Student: The target is a PqqD family protein from Staphylococcus, or possibly one domain of it: MNYIINKKFNYRKYLKSVIIENKITLNETAAFIFLYFEDTNSYEKMLEEFEKHYKVTDGFQDEVRKLFNQLVEKKYIIEAI

The starting design is a minibinder of 78 residues: SLSDEELVEKLLRLAKEEGYDVSNVTPKILEKMRKAVRLARKHGRSEEEGREIGYAQVINILNANSGKFFYIRERELQ

Structure prediction before any mutation:
Amino acid sequence: MNYIINKKFNYRKYLKSVIIENKITLNETAAFIFLYFEDTNSYEKMLEEFEKHYKVTDGFQDEVRKLFNQLVEKKYIIEAI
Amino acid sequence: SLSDEELVEKLLRLAKEEGYDVSNVTPKILEKMRKAVRLARKHGRSEEEGREIGYAQVINILNANSGKFFYIRERELQ
Repeated sequence: MNYIINKKFNYRKYLKSVIIENKITLNETAAFIFLYFEDTNSYEKMLEEFEKHYKVTDGFQDEVRKLFNQLVEKKYIIEAI
Repeated sequence: SLSDEELVEKLLRLAKEEGYDVSNVTPKILEKMRKAVRLARKHGRSEEEGREIGYAQVINILNANSGKFFYIRERELQ
């Protein structure tokens, strides 16, 4: 399944953080996940690239999925055709 | 209004309450946090936004040493 940032929401980048609609603040690692979908991409490709940038430990993939699911539930990331 | 130092101390208490590991905050790390918070306050479009950006920076610095990896926070009135 492919996903993309929901373009109806404005966001800005500052100090490695992302602020969505002056309401949601994402720290560096959460911002990486969100910004990966500035172009249409898959969860699996995002996770693969995330693991190149950050050392991951056991249980880490579950935390990435939880964060990604929150962004989809809040509609900041949506399914792409 | 709080000094940058006082705000860092408040943000660290909040981080501890939220389950982040604050045990390895050395004086050097604390100074890094104070500088990050100062910049965040200058960038924020309001005092509340500056504090939220500042907290994200405190969490980023804690993650570099230990703690939870991710932070997503809706803005709340303090």

Where do they meet?

Tutor: The structures and binding outcomes here all come from prediction, not measurement. The binder's second and third helices face the target's R12, Y14, L15, S17 and I19. A binder loop and short strand then run alongside the target's K23 to N27, making backbone hydrogen bonds. From that stretch, the binder's F70 rests among the target's T29, A30, I33, F50, E63, V64 and L67, and its I72 lies against the target's I24, L26 and L67. Each variant is compared with the incumbent, the best design so far.

Student: What happens with Y to F at position 71 together with R to M at position 73?

Tutor: Predicted binding is about unchanged, so the starting design remains the incumbent. Loop residue 71 stops touching the target's T25 but keeps its packing and backbone hydrogen bonds with N27. Strand residue 73 still pairs with the target's T25 through the backbone, which methionine can do as well as arginine.

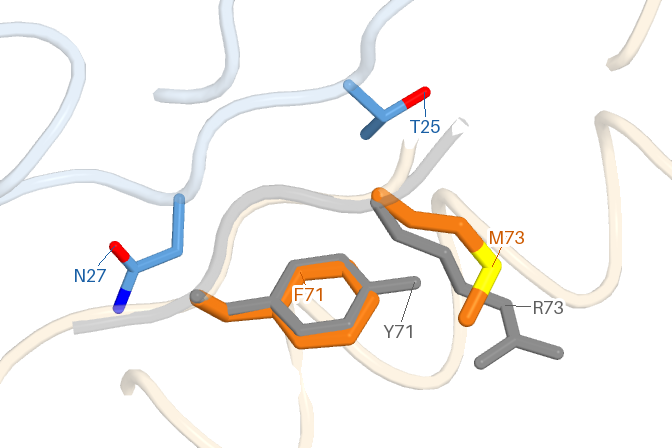
Y to F at position 71 and R to M at position 73 near the target's T25 and N27, with old side chains gray, new ones orange and target residues blue. Only one of the repeated predictions is pictured each time, with dashes for its possible hydrogen bonds; the description keeps to bonds found in a majority of the models.

Student: And R to M at position 73 alone?

Tutor: That is a poorer predicted binder, with no reliable pose. The binder's R73 meets the target's T25 through its backbone, so the contacts don't explain the loss. Phenylalanine at 71 may have offset a cost in the previous variant.

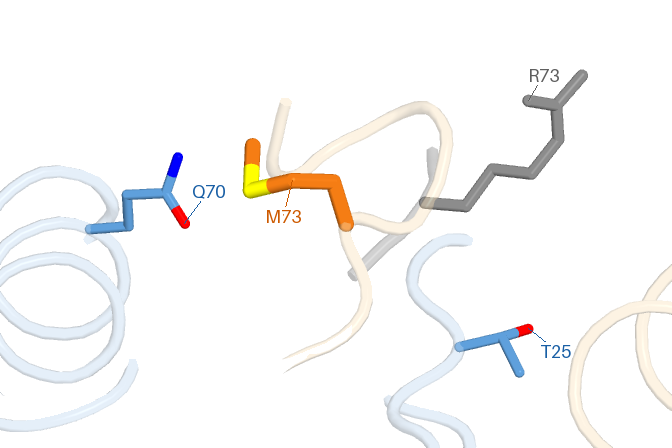
R to M at position 73, laid onto the earlier design's pose, with the target's T25 and Q70.

Student: What about Q to V at position 57?

Tutor: It is predicted to weaken binding, and the binder's placement becomes uncertain. Q57, in the third helix, packs against the target's L15 and hydrogen bonds to both the L15 backbone and S17. Valine is shorter and has no polar group, so it probably leaves those partners unsatisfied.

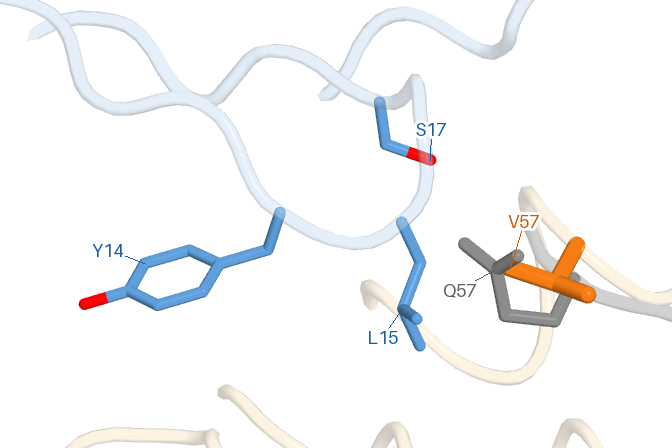
Q to V at position 57, with the target's Y14, L15 and S17.

Student: How does N to T at position 60 fare?

Tutor: The predicted effect is negative, and no trustworthy complex emerges. From the same helix, the binder's N60 hydrogen bonds to the target's N27 and the backbone of E28, while resting against E28. Threonine is polar too, but its hydroxyl likely lacks the reach and geometry of the amide.

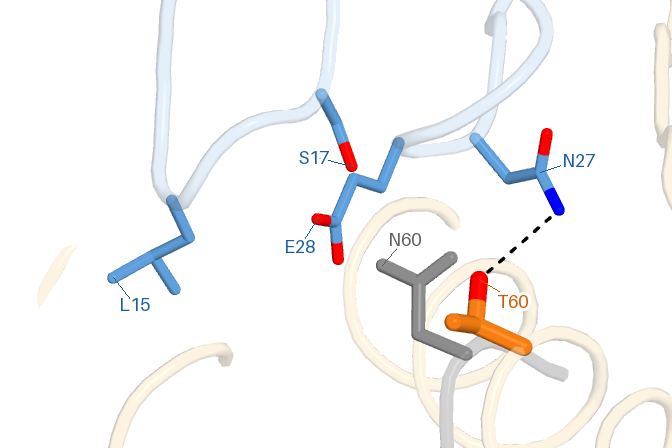
N to T at position 60, with the target's L15, S17, N27 and E28.

Student: What does H to L at position 43 do?

Tutor: Predicted binding stays about level, and the incumbent is kept. In the second helix, H43 leans on the target's Y14, whereas leucine leans on L15. The binder's L39 also reaches L15, and its E49 now packs and hydrogen bonds with Y14. This patch seems able to trade one set of contacts for another.

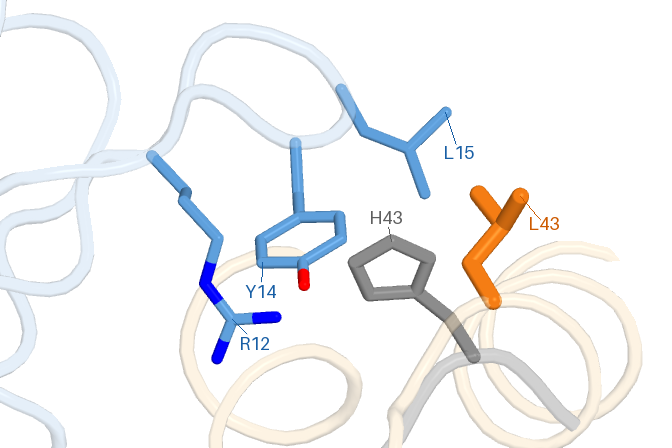
H to L at position 43, with the target's R12, Y14 and L15.

Student: Suppose we take Q to Y at position 57.

Tutor: The variant is predicted to bind worse, and its pose is unresolved. Tyrosine can hydrogen bond, but its rigid ring would put the hydroxyl far from where glutamine's amide meets the target's L15 and S17. Together with valine, this suggests that both size and polar geometry matter.

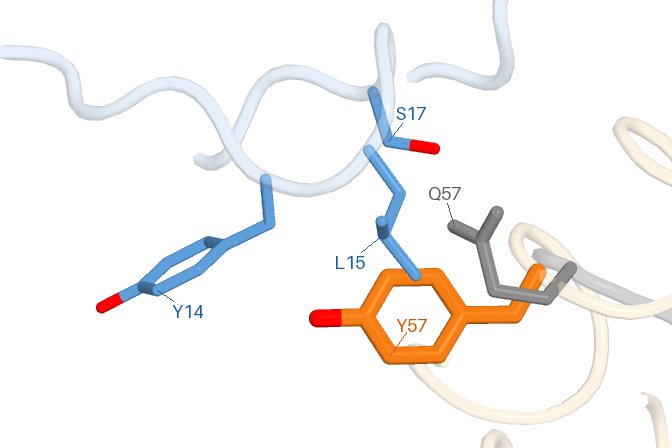
Q to Y at position 57, with the target's Y14, L15 and S17.

Student: And R to E at position 75?

Tutor: This mutation is predicted to weaken binding, leaving no dependable pose. R75, just past the binder's strand, pairs backbones with the target's K23, lies against N22 and hydrogen bonds to the N22 backbone. Glutamate is shorter, oppositely charged and unable to donate a side-chain hydrogen bond, which may loosen this end of the pairing.

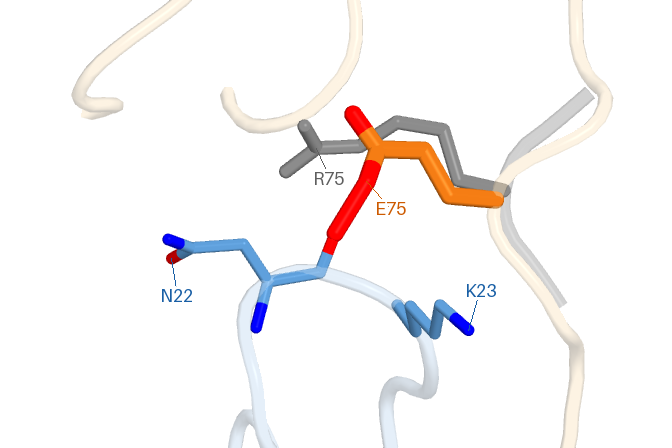
R to E at position 75, with the target's N22 and K23.

Student: What comes of A to F at position 40?

Tutor: It gives a poorer predicted binder that cannot be placed with confidence. A40, in the second helix, only grazes the target's L15. A large ring there may crowd that residue or disturb the binder's own helix packing.

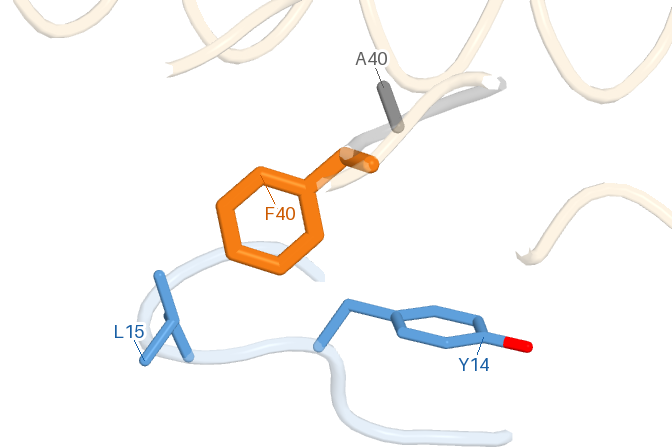
A to F at position 40, with the target's Y14 and L15.

Student: How about Q to R at position 57 with F to L at position 69?

Tutor: The pair is predicted to bind worse, without a credible pose. Arginine replaces the amide that bonds to the target's L15 and S17. Leucine removes a loop ring that rests on the target's T29 and F60, from a residue whose backbone bonds to N27 and T29. The other results at 57 make arginine a suspect, but either mutation could be responsible.

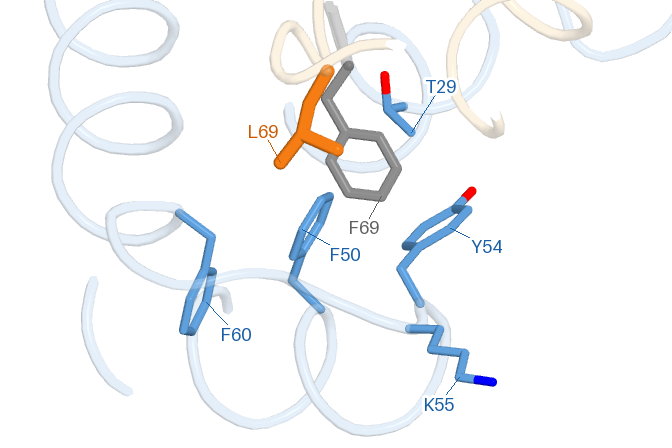
F to L at position 69, with the target's T29, F50, Y54, K55 and F60.

Student: And I to Y at position 53 with F to I at position 69?

Tutor: Their predicted effect is negative, and the binding arrangement is unclear. I53, in the third helix, fits against the target's Y14 and I19, where tyrosine may be too bulky. Isoleucine at 69 swaps a flat ring for a branched side chain. Their separate effects are unknown.

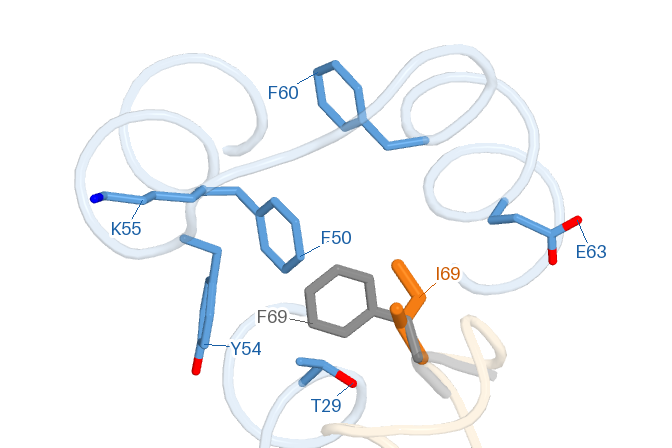
F to I at position 69, with the target's T29, F50, Y54, K55, F60 and E63.

Student: What about F to Y at position 69?

Tutor: This is a better predicted binder and becomes the incumbent. Y69 keeps the backbone hydrogen bond to the target's T29, but loses the one to N27 and the packing on T29 and F60. Elsewhere, the binder's R45 gains a hydrogen bond to the target's N22. A hydroxyl may suit a more exposed ring, though the local contacts don't account for the gain.

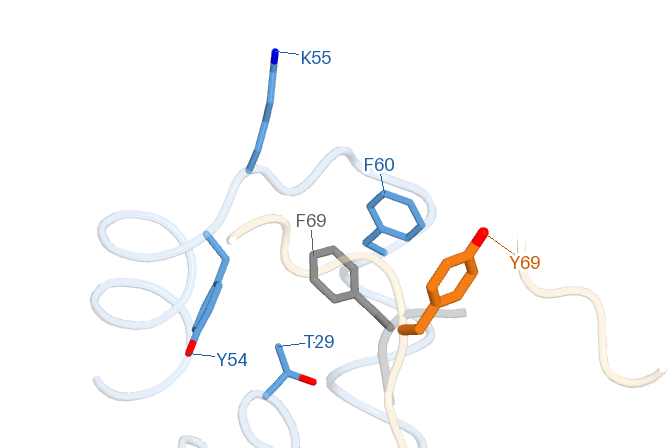
F to Y at position 69, with the target's T29, Y54, K55 and F60.

Student: What happens with A to E at position 36 plus H to E at position 43?

Tutor: Together they are predicted to weaken binding. Residue 36, in the second helix, only brushes the target's L15 before and after. The incumbent's H43 hydrogen bonds to the target's Y14, while glutamate keeps just the packing, and the bond from the binder's R45 to N22 also goes. Two carboxylates may be unwelcome beside this largely nonpolar patch, though neither is isolated.

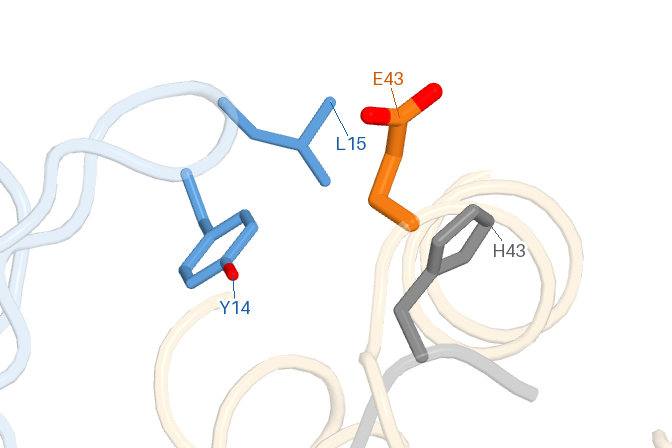
H to E at position 43, with the target's Y14 and L15.

Student: And N to M at position 65?

Tutor: The variant is predicted to bind worse. N65, in the third helix, skims the target's H53, Y54 and K55, and methionine finds no lasting contact. Such faint contacts explain little, although an exposed greasy side chain could be a liability.

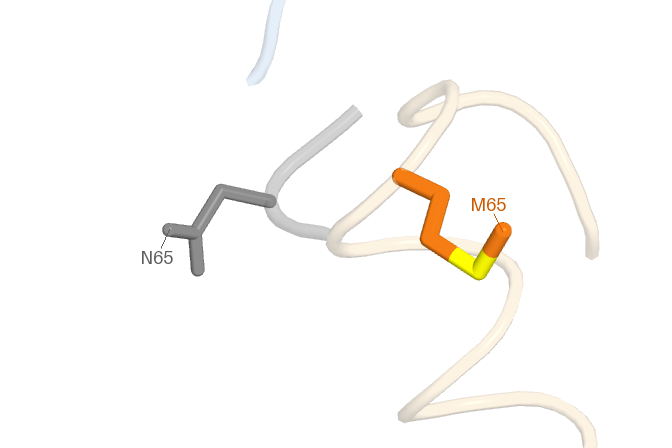
N to M at position 65, with the old binder laid onto the new pose and no target residue close enough to draw.

Student: How does I to V at position 72 compare?

Tutor: The predicted effect is neutral, so the incumbent keeps isoleucine. Valine sits on the same target residues, I24, L26 and L67. Both side chains are nonpolar and suit a strand, and one carbon fewer appears to be tolerated.

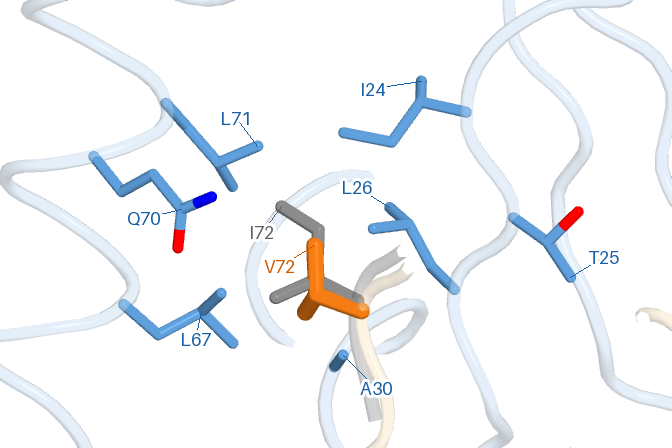
I to V at position 72, with target residues including I24, L26 and L67.

Student: What does Y to L at position 71 do?

Tutor: It is predicted to strengthen binding greatly, and it joins Y69 in the new incumbent. Leucine keeps the packing and backbone bonds with the target's N27 and lets go of T25. The binder's I72 gains contact with the target's K74, while the binder's E74 loses its salt bridge to that lysine and its R45 loses the bond to N22. A smaller side chain may let the strand settle better, but the contacts hardly explain so large a gain.

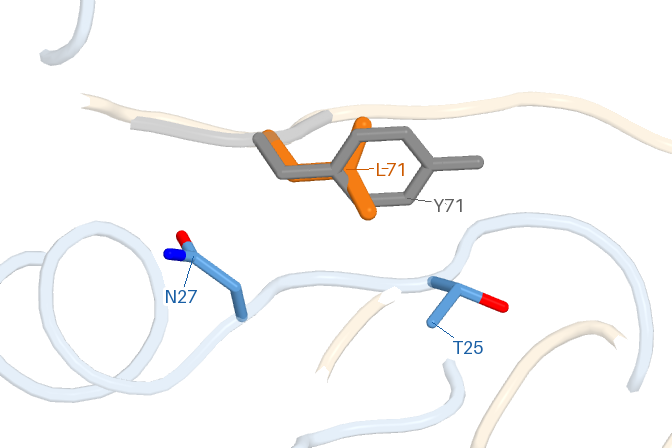
Y to L at position 71, with the target's T25 and N27.

Student: And R to Q at position 45 with E to A at position 76?

Tutor: The predicted effect is positive, and both mutations are carried forward. Loop residue R45 puts a positive charge beside the target's R12, and glutamine keeps the packing without that repulsion. The binder's R75 also gains packing on the target's N22. Loop residue 76 has no persistent contact either way. Relief of repulsion is plausible, but the credit belongs to the pair.

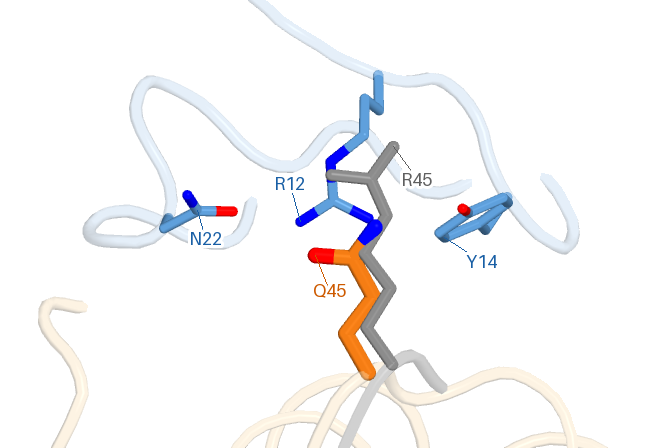
R to Q at position 45, with the target's R12, Y14 and N22.

Student: What about L to A at position 71 with E to L at position 74?

Tutor: That is a far poorer predicted binder. The pose shifts, and strand residue 74 moves from the target's K23 and I24 onto I24, L26 and L67, the patch I72 occupies in the incumbent. Alanine at 71 still makes backbone hydrogen bonds, to the target's N27 and T29, but loses its packing and backbone pairing with N27. The binder's Q45 gains a bond to N22 and its R73 one to N27, while its Y69 loses T29 and its F70 loses A30 and I33. The strand seems to slip out of register, and either mutation could contribute.

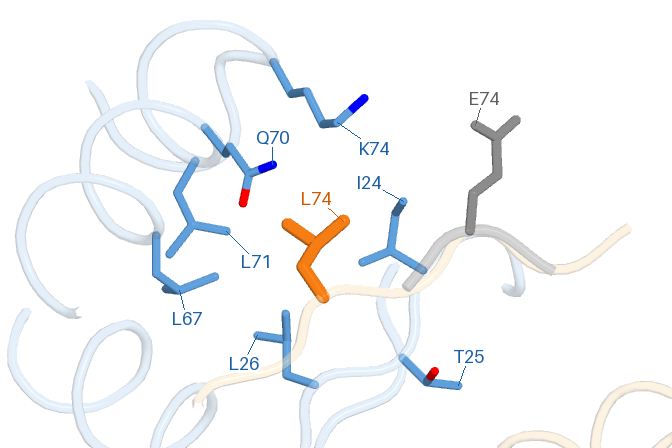
E to L at position 74, with the old binder laid onto the new pose and target residues including I24, L26 and L67.

Student: How does S to G at position 66 fare?

Tutor: It is predicted to bind better and takes over as the incumbent. Serine, in the loop after the third helix, only glances off the target's T29, Y54 and K55, and glycine makes no regular contact. No new contact at 66 explains the gain, but glycine's backbone freedom may ease the turn toward the strand.

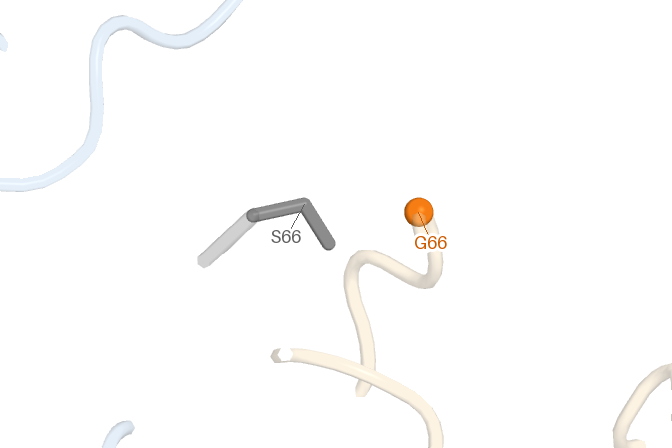
S to G at position 66, with the old binder laid onto the new pose and no target residue close enough to draw.

Student: And Y to G at position 69 with R to V at position 73?

Tutor: The combination is predicted to weaken binding, so the incumbent stands. In a shifted pose, residue 69 trades backbone bonds with the target's N27 and T29 for one with K55. Residue 73 pairs with and packs against the target's N27, leaving T25. The binder's F70 moves from T29 and A30 toward V56 and T57, its K68 loses the target's F60, and its L39 picks up L15. This again looks like a register slip, attributable to neither mutation alone.

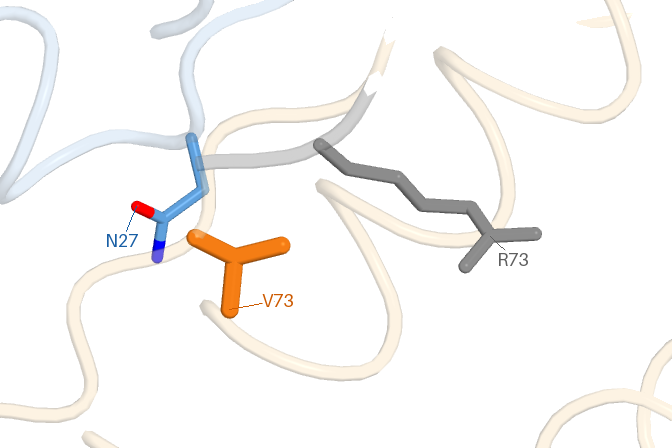
R to V at position 73, with the old binder laid onto the new pose and the target's N27.

Student: Which design comes out best overall?

Tutor: It carries R to Q at position 45, S to G at position 66, F to Y at position 69, Y to L at position 71 and E to A at position 76. It is predicted to bind far better than the start, with a confidently modelled interface.

Its sequence is: SLSDEELVEKLLRLAKEEGYDVSNVTPKILEKMRKAVRLARKHGQSEEEGREIGYAQVINILNANGGKYFLIRERALQ

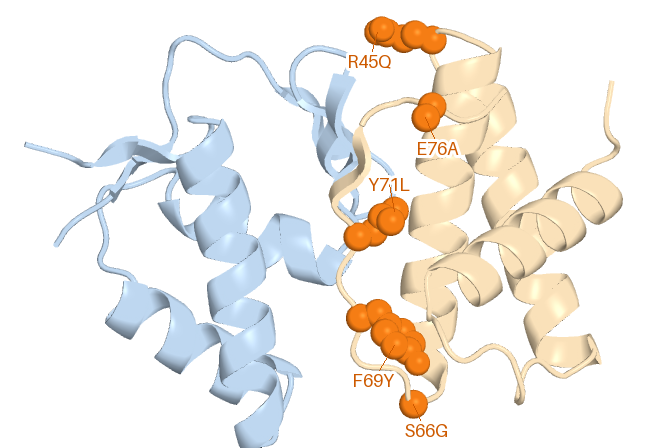
The whole final complex, with the target pale blue, the binder pale orange and side chains that differ from the start as orange spheres.

Student: So what does this target want from a binder?

Tutor: The predictions favor a strand held in register, with binder positions 71, 73 and 75 pairing with the target's N27, T25 and K23. F70, which no variant replaces, fills the mostly nonpolar pocket around the target's A30, I33, F50 and L67. Position 72 suits isoleucine or valine against the target's I24 and L26. Leucine is favored at 71, tyrosine at 69, glycine at 66 and arginine at 73 and 75.

On the helices, the predictions favor glutamine at 57 for the target's L15 and S17, and asparagine at 60 for its N27 and E28. The binder's I53 covers the target's Y14 and I19, and position 43 accepts histidine or leucine. Beside the target's R12, the best design keeps a salt bridge from E49 and has a neutral Q45, which arrived together with A76.

They disfavor replacing the amides at 57 and 60, adding bulk at 40, putting methionine at 65 and reversing the charge at 75. Paired glutamates at 36 and 43 are also best avoided, as are combinations that slide the strand and draw F70 away from its pocket.